# Nanobody variants against the phage transcriptional regulator AlpA

The target is the phage transcriptional regulator AlpA from Desulfovibrionaceae, or possibly one domain of it.

Target sequence: MGGHSQKENGQLQNDLHKPERLLRLPAVLDRIGYKRSRFLDLVRQGVFPKPVKLGGRAVAWPESVVDDLVDRLVAGKGATHE

Starting nanobody, numbered sequentially rather than by an antibody scheme: QVQLQESGGGLVQAGGSLRLSCTTSGFIASINQLSWFRQAPGEEREFVGAIDTRDGSTSYADSVKGRFTISRDNAKNTFYLQMNSLKTEDTAVYYCAAIMYDRDTGEYFIYWGQGTQVTVSS

The two are predicted to dock like this:
Amino acid sequence: MGGHSQKENGQLQNDLHKPERLLRLPAVLDRIGYKRSRFLDLVRQGVFPKPVKLGGRAVAWPESVVDDLVDRLVAGKGATHE
Amino acid sequence: QVQLQESGGGLVQAGGSLRLSCTTSGFIASINQLSWFRQAPGEEREFVGAIDTRDGSTSYADSVKGRFTISRDNAKNTFYLQMNSLKTEDTAVYYCAAIMYDRDTGEYFIYWGQGTQVTVSS
Repeated sequence: MGGHSQKENGQLQNDLHKPERLLRLPAVLDRIGYKRSRFLDLVRQGVFPKPVKLGGRAVAWPESVVDDLVDRLVAGKGATHE
Repeated sequence: QVQLQESGGGLVQAGGSLRLSCTTSGFIASINQLSWFRQAPGEEREFVGAIDTRDGSTSYADSVKGRFTISRDNAKNTFYLQMNSLKTEDTAVYYCAAIMYDRDTGEYFIYWGQGTQVTVSS
């Protein structure tokens, strides 16, 4: 019994969103359809999101970040007018 | 499972300071990295900084270097983001995150906290 009211149903644990998968570069490229060098160049320029570090020299992108990037790229290509 | 809970957000004037806390629990021995991210409305979630749980080394995004500092209190399973010289562009929801390795699948996963709002007024 915490000191809080019943608004959180007592001992509400943090309802973490399900953990999300981190995608390594090959999986990212497969989803967005870019060649490796072009993708990495756009990351360096700040156009595409930077990866998270996994320790050592390994990097990855959260799956949600990649999916959002794909959605933005599709919207930018879409016939948004008439 | 790992649980993360942020606290310490709020409203602060530009030039001011604020300290965020993130308490970790659950299977915390498997955490490789503890990180802070932030997201402003209509923006992508942005890396702010991280601390390696084994050697304590830290890294920061260029936009916050020299103003933000990450530290840990090992006894409390808590890590902090000290934010100084705050600017209006620092306004965002701040998330703590834990990166873990899953031996069974060979994959890395990220666990997100619920987020805490920081608003910097001019």

All structures and binding outcomes here are predictions from a modeled interface, not measurements.

## CDR3 at target R21, L22 and V52

The first variant carries E107→D, shortening a CDR3 glutamate that rests against target R21. It scores level with the starting design, which remains the reference. D107 keeps the contact and forms a salt bridge with R21, a pairing that apparently adds little.

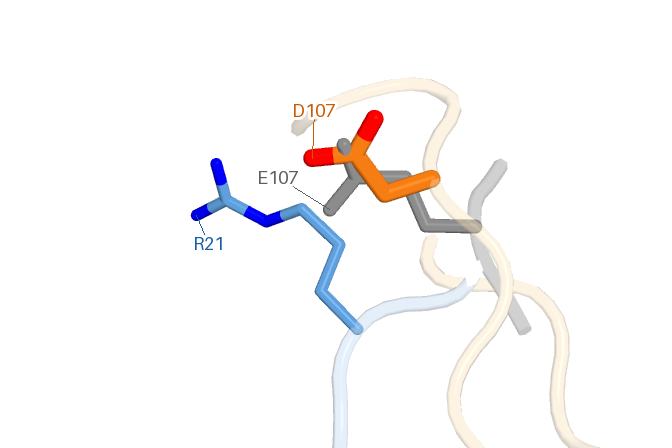
Binder mutation E107→D beside target R21, with the old side chain in gray, the new one in orange and the target in blue. Each close-up shows one of several predicted models, with close polar atoms joined by dashes; the discussion ignores those that don't recur across predictions.

I99→D replaces a CDR3 isoleucine that lies against target L22 and V52. The mutation is predicted to diminish binding sharply. No reliable pose emerges, but a charge beside two hydrophobic side chains would probably lose water without finding a partner.

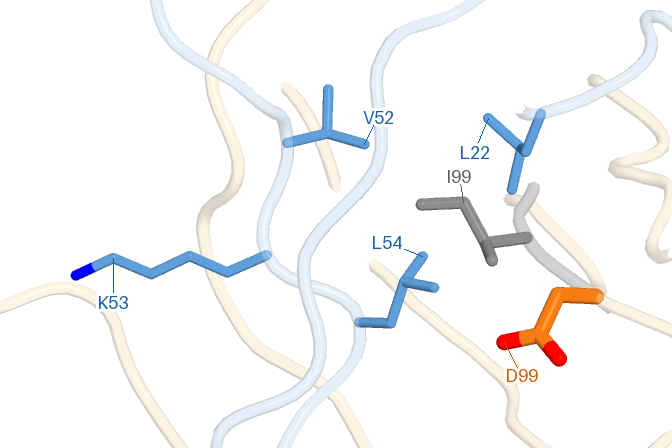
Binder mutation I99→D with target L22, V52, K53 and L54.

I99→V trims a carbon from the same isoleucine beside target L22 and V52. The change is predicted to be tolerated, and the reference keeps I99. Valine still reaches L22 but not V52, suggesting that nonpolar contact with L22 is the more useful part.

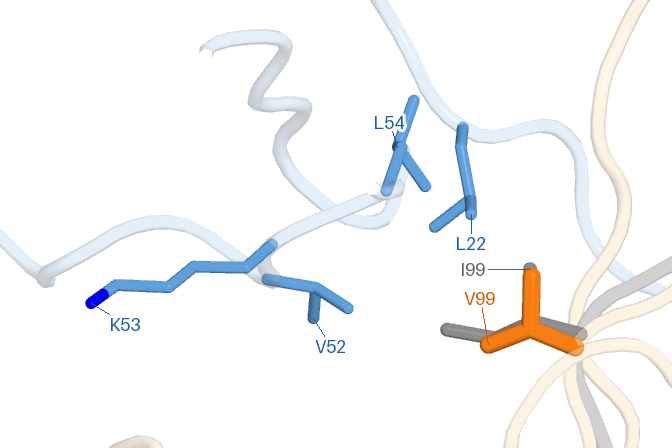
Binder mutation I99→V among target L22, V52, K53 and L54.

## CDR2

S59→Y puts an aromatic ring on a binder position that has no persistent contact with the target. The result is computed to be neutral, so S59 stays. The pose shifts and Y59 meets target K53, which shows that an added contact need not improve a design.

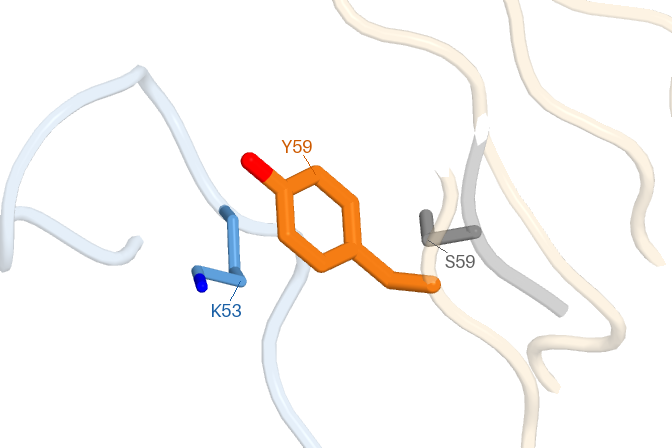
Binder mutation S59→Y near target K53.

## CDR3 along the target's E20–L22 strand

Binder I110 makes a backbone-to-backbone hydrogen bond with target E20 and lies against E20 and L22. With I110→T, the variant scores below the reference. Its pose is too uncertain to assign contacts, though the smaller, more polar threonine may cover L22 poorly.

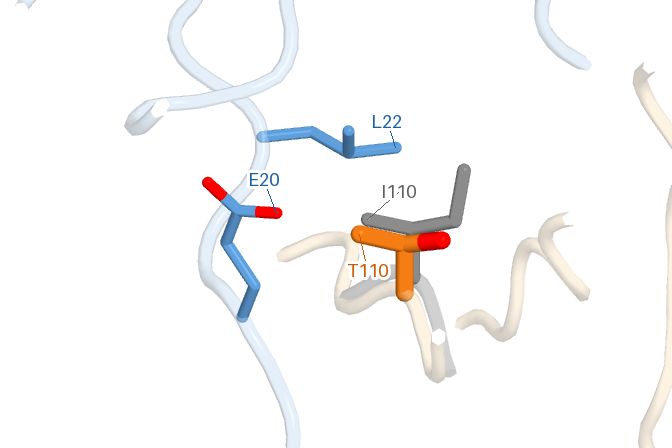
Binder mutation I110→T with target E20 and L22.

I110→W places a large ring at that same position over target E20 and L22. The score is essentially unchanged, and the reference stands. In a shifted pose, W110 keeps the backbone bond and touches target L22, V52 and P62. Meanwhile, binder F37 leaves V52, binder F109 leaves E20, and binder W112 loses its hydrogen bond to E20. These gains and losses plausibly cancel.

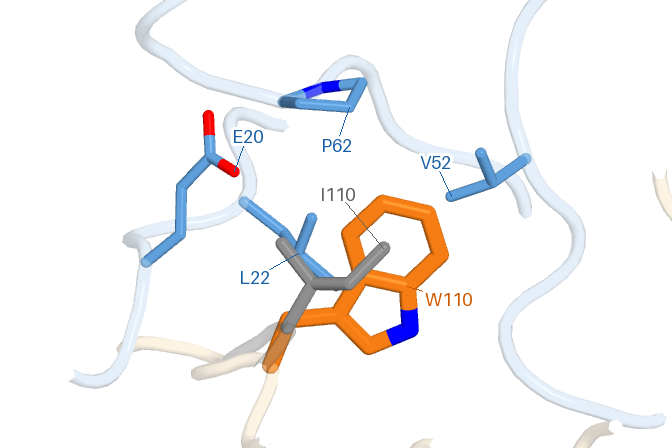
Binder mutation I110→W with target E20, L22, V52 and P62.

## CDR1 along the target's V52–G55 strand

Q33→L exchanges a CDR1 glutamine that hydrogen bonds to the backbone of target K53. This mutation is computed to be favorable, and the variant becomes the reference. The binder repositions, with L33 against target K53 and L54. Nonpolar contact with the leucine and the lysine's aliphatic stem is likely worth more than the surrendered hydrogen bond.

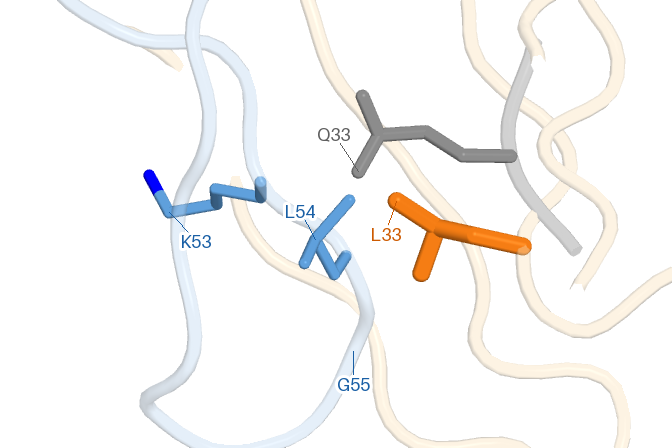
Binder mutation Q33→L beside target K53, L54 and G55.

L33→H substitutes a polar ring for the leucine now touching target K53 and L54. The variant is far inferior by the score, so L33 is retained. In an altered pose, H33 hydrogen bonds to the L54 backbone and contacts L54 and G55, while binder W112 reaches target L12. The ring seems a poor replacement for aliphatic packing across K53 and L54.

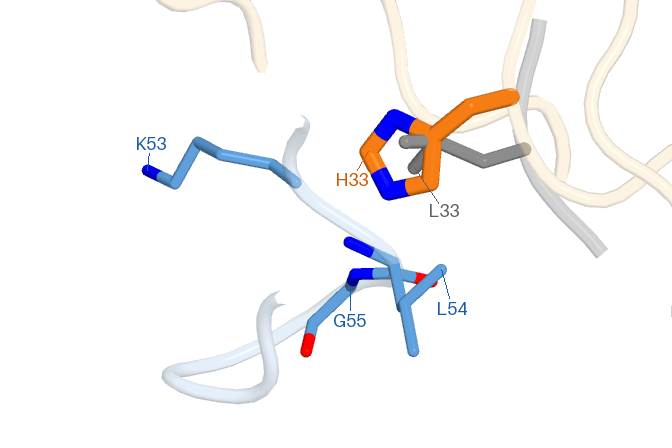
Binder mutation L33→H beside target K53, L54 and G55.

## CDR3 across both strands

Y108→W enlarges a binder aromatic that contacts target L22 and L54 and shares a main-chain hydrogen bond with L22. It is predicted to boost binding and joins L33 in the reference. W108 keeps the same partners, although binder I99 loses a contact with target L54 and binder F109 one with target E20. The contacts alone do not explain the gain; the broader indole may cover the leucines more fully.

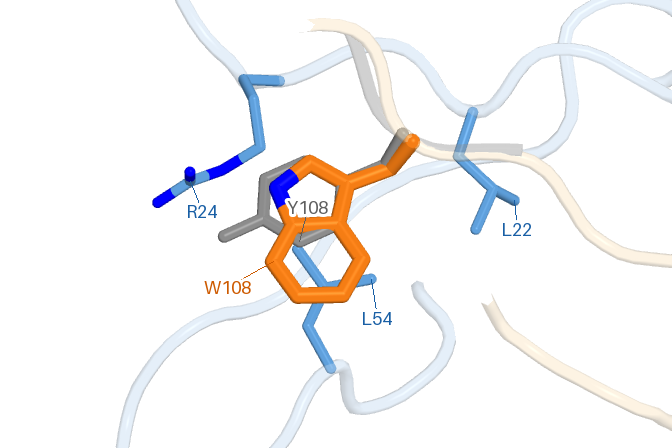
Binder mutation Y108→W with target L22, R24 and L54.

W108→I swaps that indole, seated on target L22 and L54, for a branched aliphatic group. The variant scores far below the reference, which keeps W108. I108 preserves the backbone bond and both leucine contacts and also touches target R24, while binder I99 regains L54. No lost partner accounts for the drop, so the extent of flat aromatic surface probably matters.

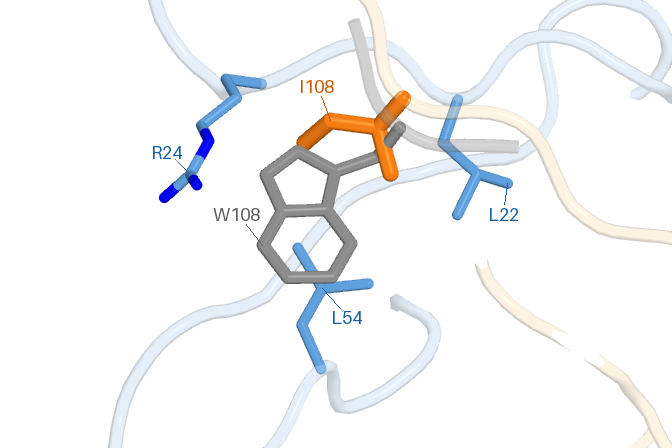
Binder mutation W108→I with target L22, R24 and L54.

I110→R introduces a long, positively charged side chain where the binder's isoleucine meets target E20 and L22. Predicted to be advantageous, it enters the reference alongside L33 and W108. R110 retains those contacts and the backbone bond and adds a salt bridge with E20. As the pose adjusts, binder N32 and D52 hydrogen bond to the backbones of target L54 and G56, respectively. Binder I99 also reaches L54, and binder F37 leaves target V52. Both the charge pairing and the repositioning may contribute.

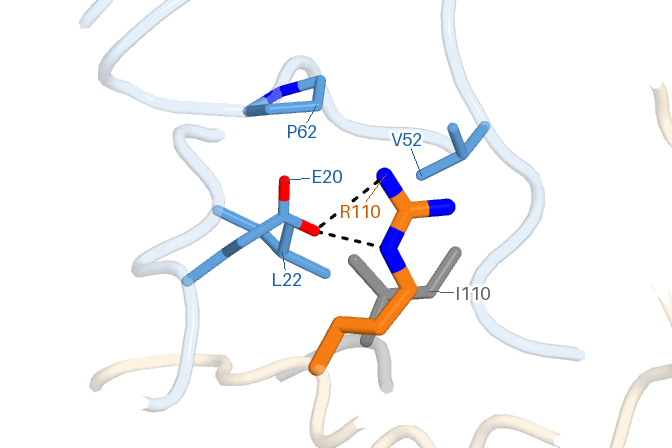
Binder mutation I110→R with target E20, L22, V52 and P62.

I99→W adds bulk at a binder position now touching target L22 and L54. The effect is computed to be strongly unfavorable, and I99 remains. The variant cannot be placed with confidence. Since valine is tolerated and aspartate is not, the site probably needs a side chain that is both compact and nonpolar.

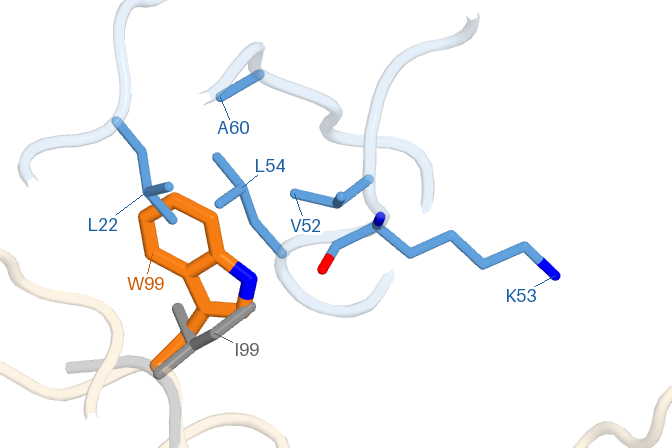
Binder mutation I99→W, overlaid on the reference pose, with target L22, V52, K53, L54 and A60.

## CDR1 around target L54

L33→Y sets a phenol ring in place of the binder leucine against target K53 and L54. It is predicted to be highly damaging and is not carried forward. The pose moves, leaving Y33 on L54 and G55. The hydrogen bonds from binder N32 and D52 disappear, as does the packing of binder W112 against target E20. Like histidine, tyrosine gives up K53, suggesting that rings fit this site poorly.

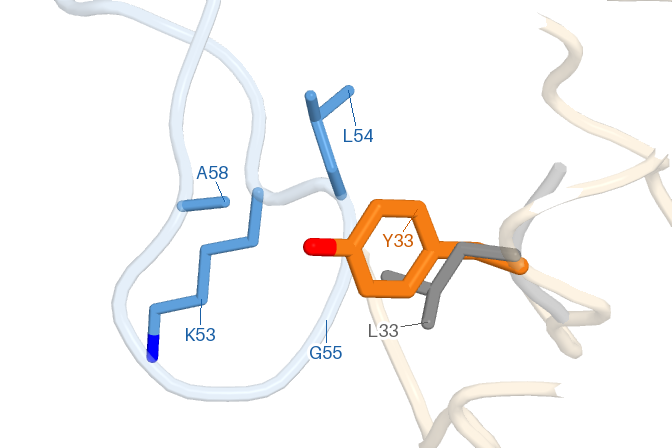
Binder mutation L33→Y with target K53, L54, G55 and A58.

N32→L removes the amide of a binder asparagine that hydrogen bonds to the backbone of target L54. This variant is inferior by the score, so the reference keeps N32. L32 makes no lasting target contact, and the missing hydrogen bond is the likely cost.

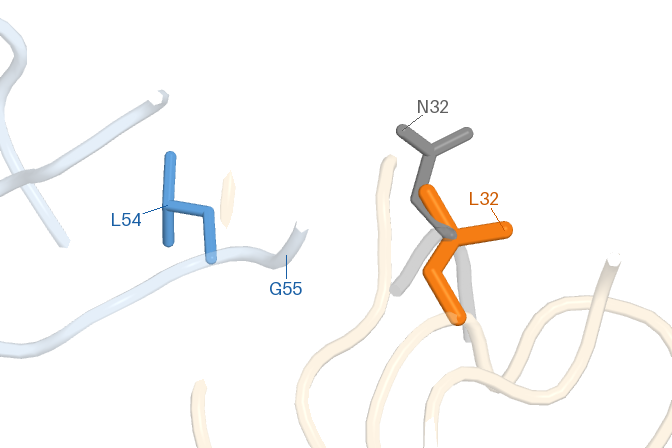
Binder mutation N32→L near target L54 and G55.

## CDR3 around target P19

Y111→N replaces a binder ring resting on target P19 with a small amide. Predicted binding hardly changes, and Y111 stays. N111 still touches P19, although packing is lost between binder E107 and target R21 and between binder W112 and target E20. The ring appears dispensable here.

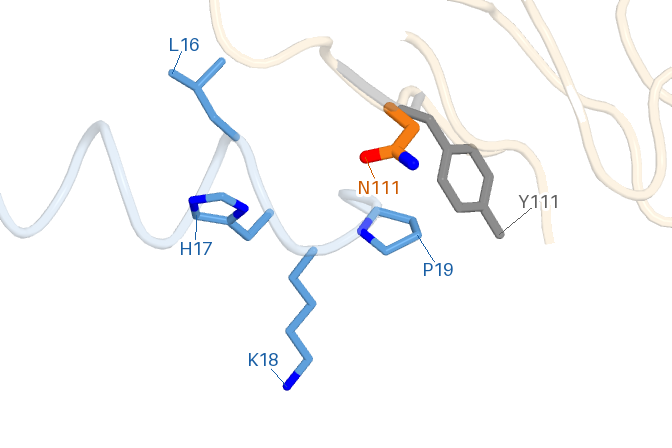
Binder mutation Y111→N with target L16, H17, K18 and P19.

F109→L alters a binder phenylalanine that lies against target P19 and R21. The variant scores on a par with the reference, which is unchanged. L109 maintains both contacts, so an aliphatic side chain seems sufficient.

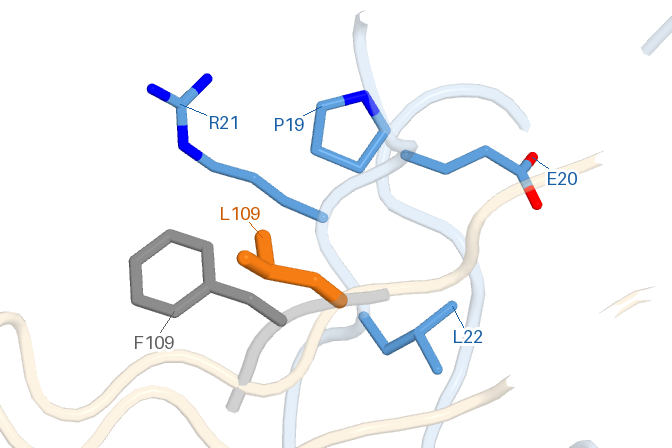
Binder mutation F109→L with target P19, E20, R21 and L22.

## The whole interface

The best design combines Q33→L, Y108→W and I110→R. It scores far above the starting nanobody, and its interface is modeled with confidence.

Final sequence: QVQLQESGGGLVQAGGSLRLSCTTSGFIASINLLSWFRQAPGEEREFVGAIDTRDGSTSYADSVKGRFTISRDNAKNTFYLQMNSLKTEDTAVYYCAAIMYDRDTGEWFRYWGQGTQVTVSS

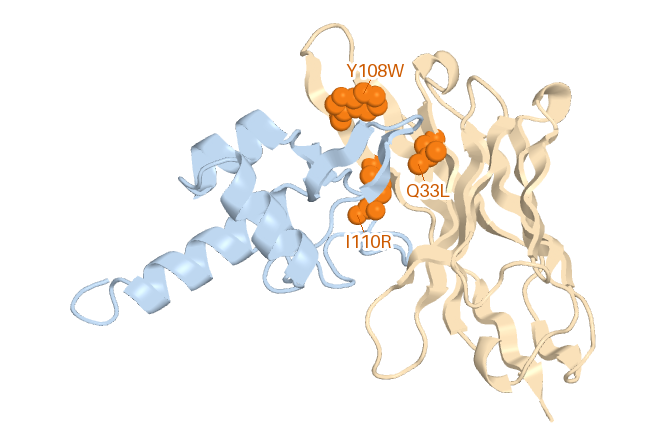
The final complex, with the target in pale blue, the binder in pale orange and side chains that differ from the start as orange spheres.

The predictions favor a binder that pairs its CDR3 backbone, at positions 108 and 110, with target L22 and E20 while covering the hydrophobic L22 and L54. They prefer a broad aromatic at binder position 108, a compact aliphatic at 99 and leucine at 33. Arginine suits 110, where it can both lie against L22 and pair with E20. In the final pose, binder N32 and D52 add hydrogen bonds to the target backbone, and replacing N32 carries a predicted cost.

Binder positions 59, 107, 109 and 111 each accept the one alternative tried. The predictions disfavor aspartate or tryptophan at 99, histidine or tyrosine at 33, and isoleucine at 108 most strongly, and threonine at 110 and leucine at 32 to a lesser degree.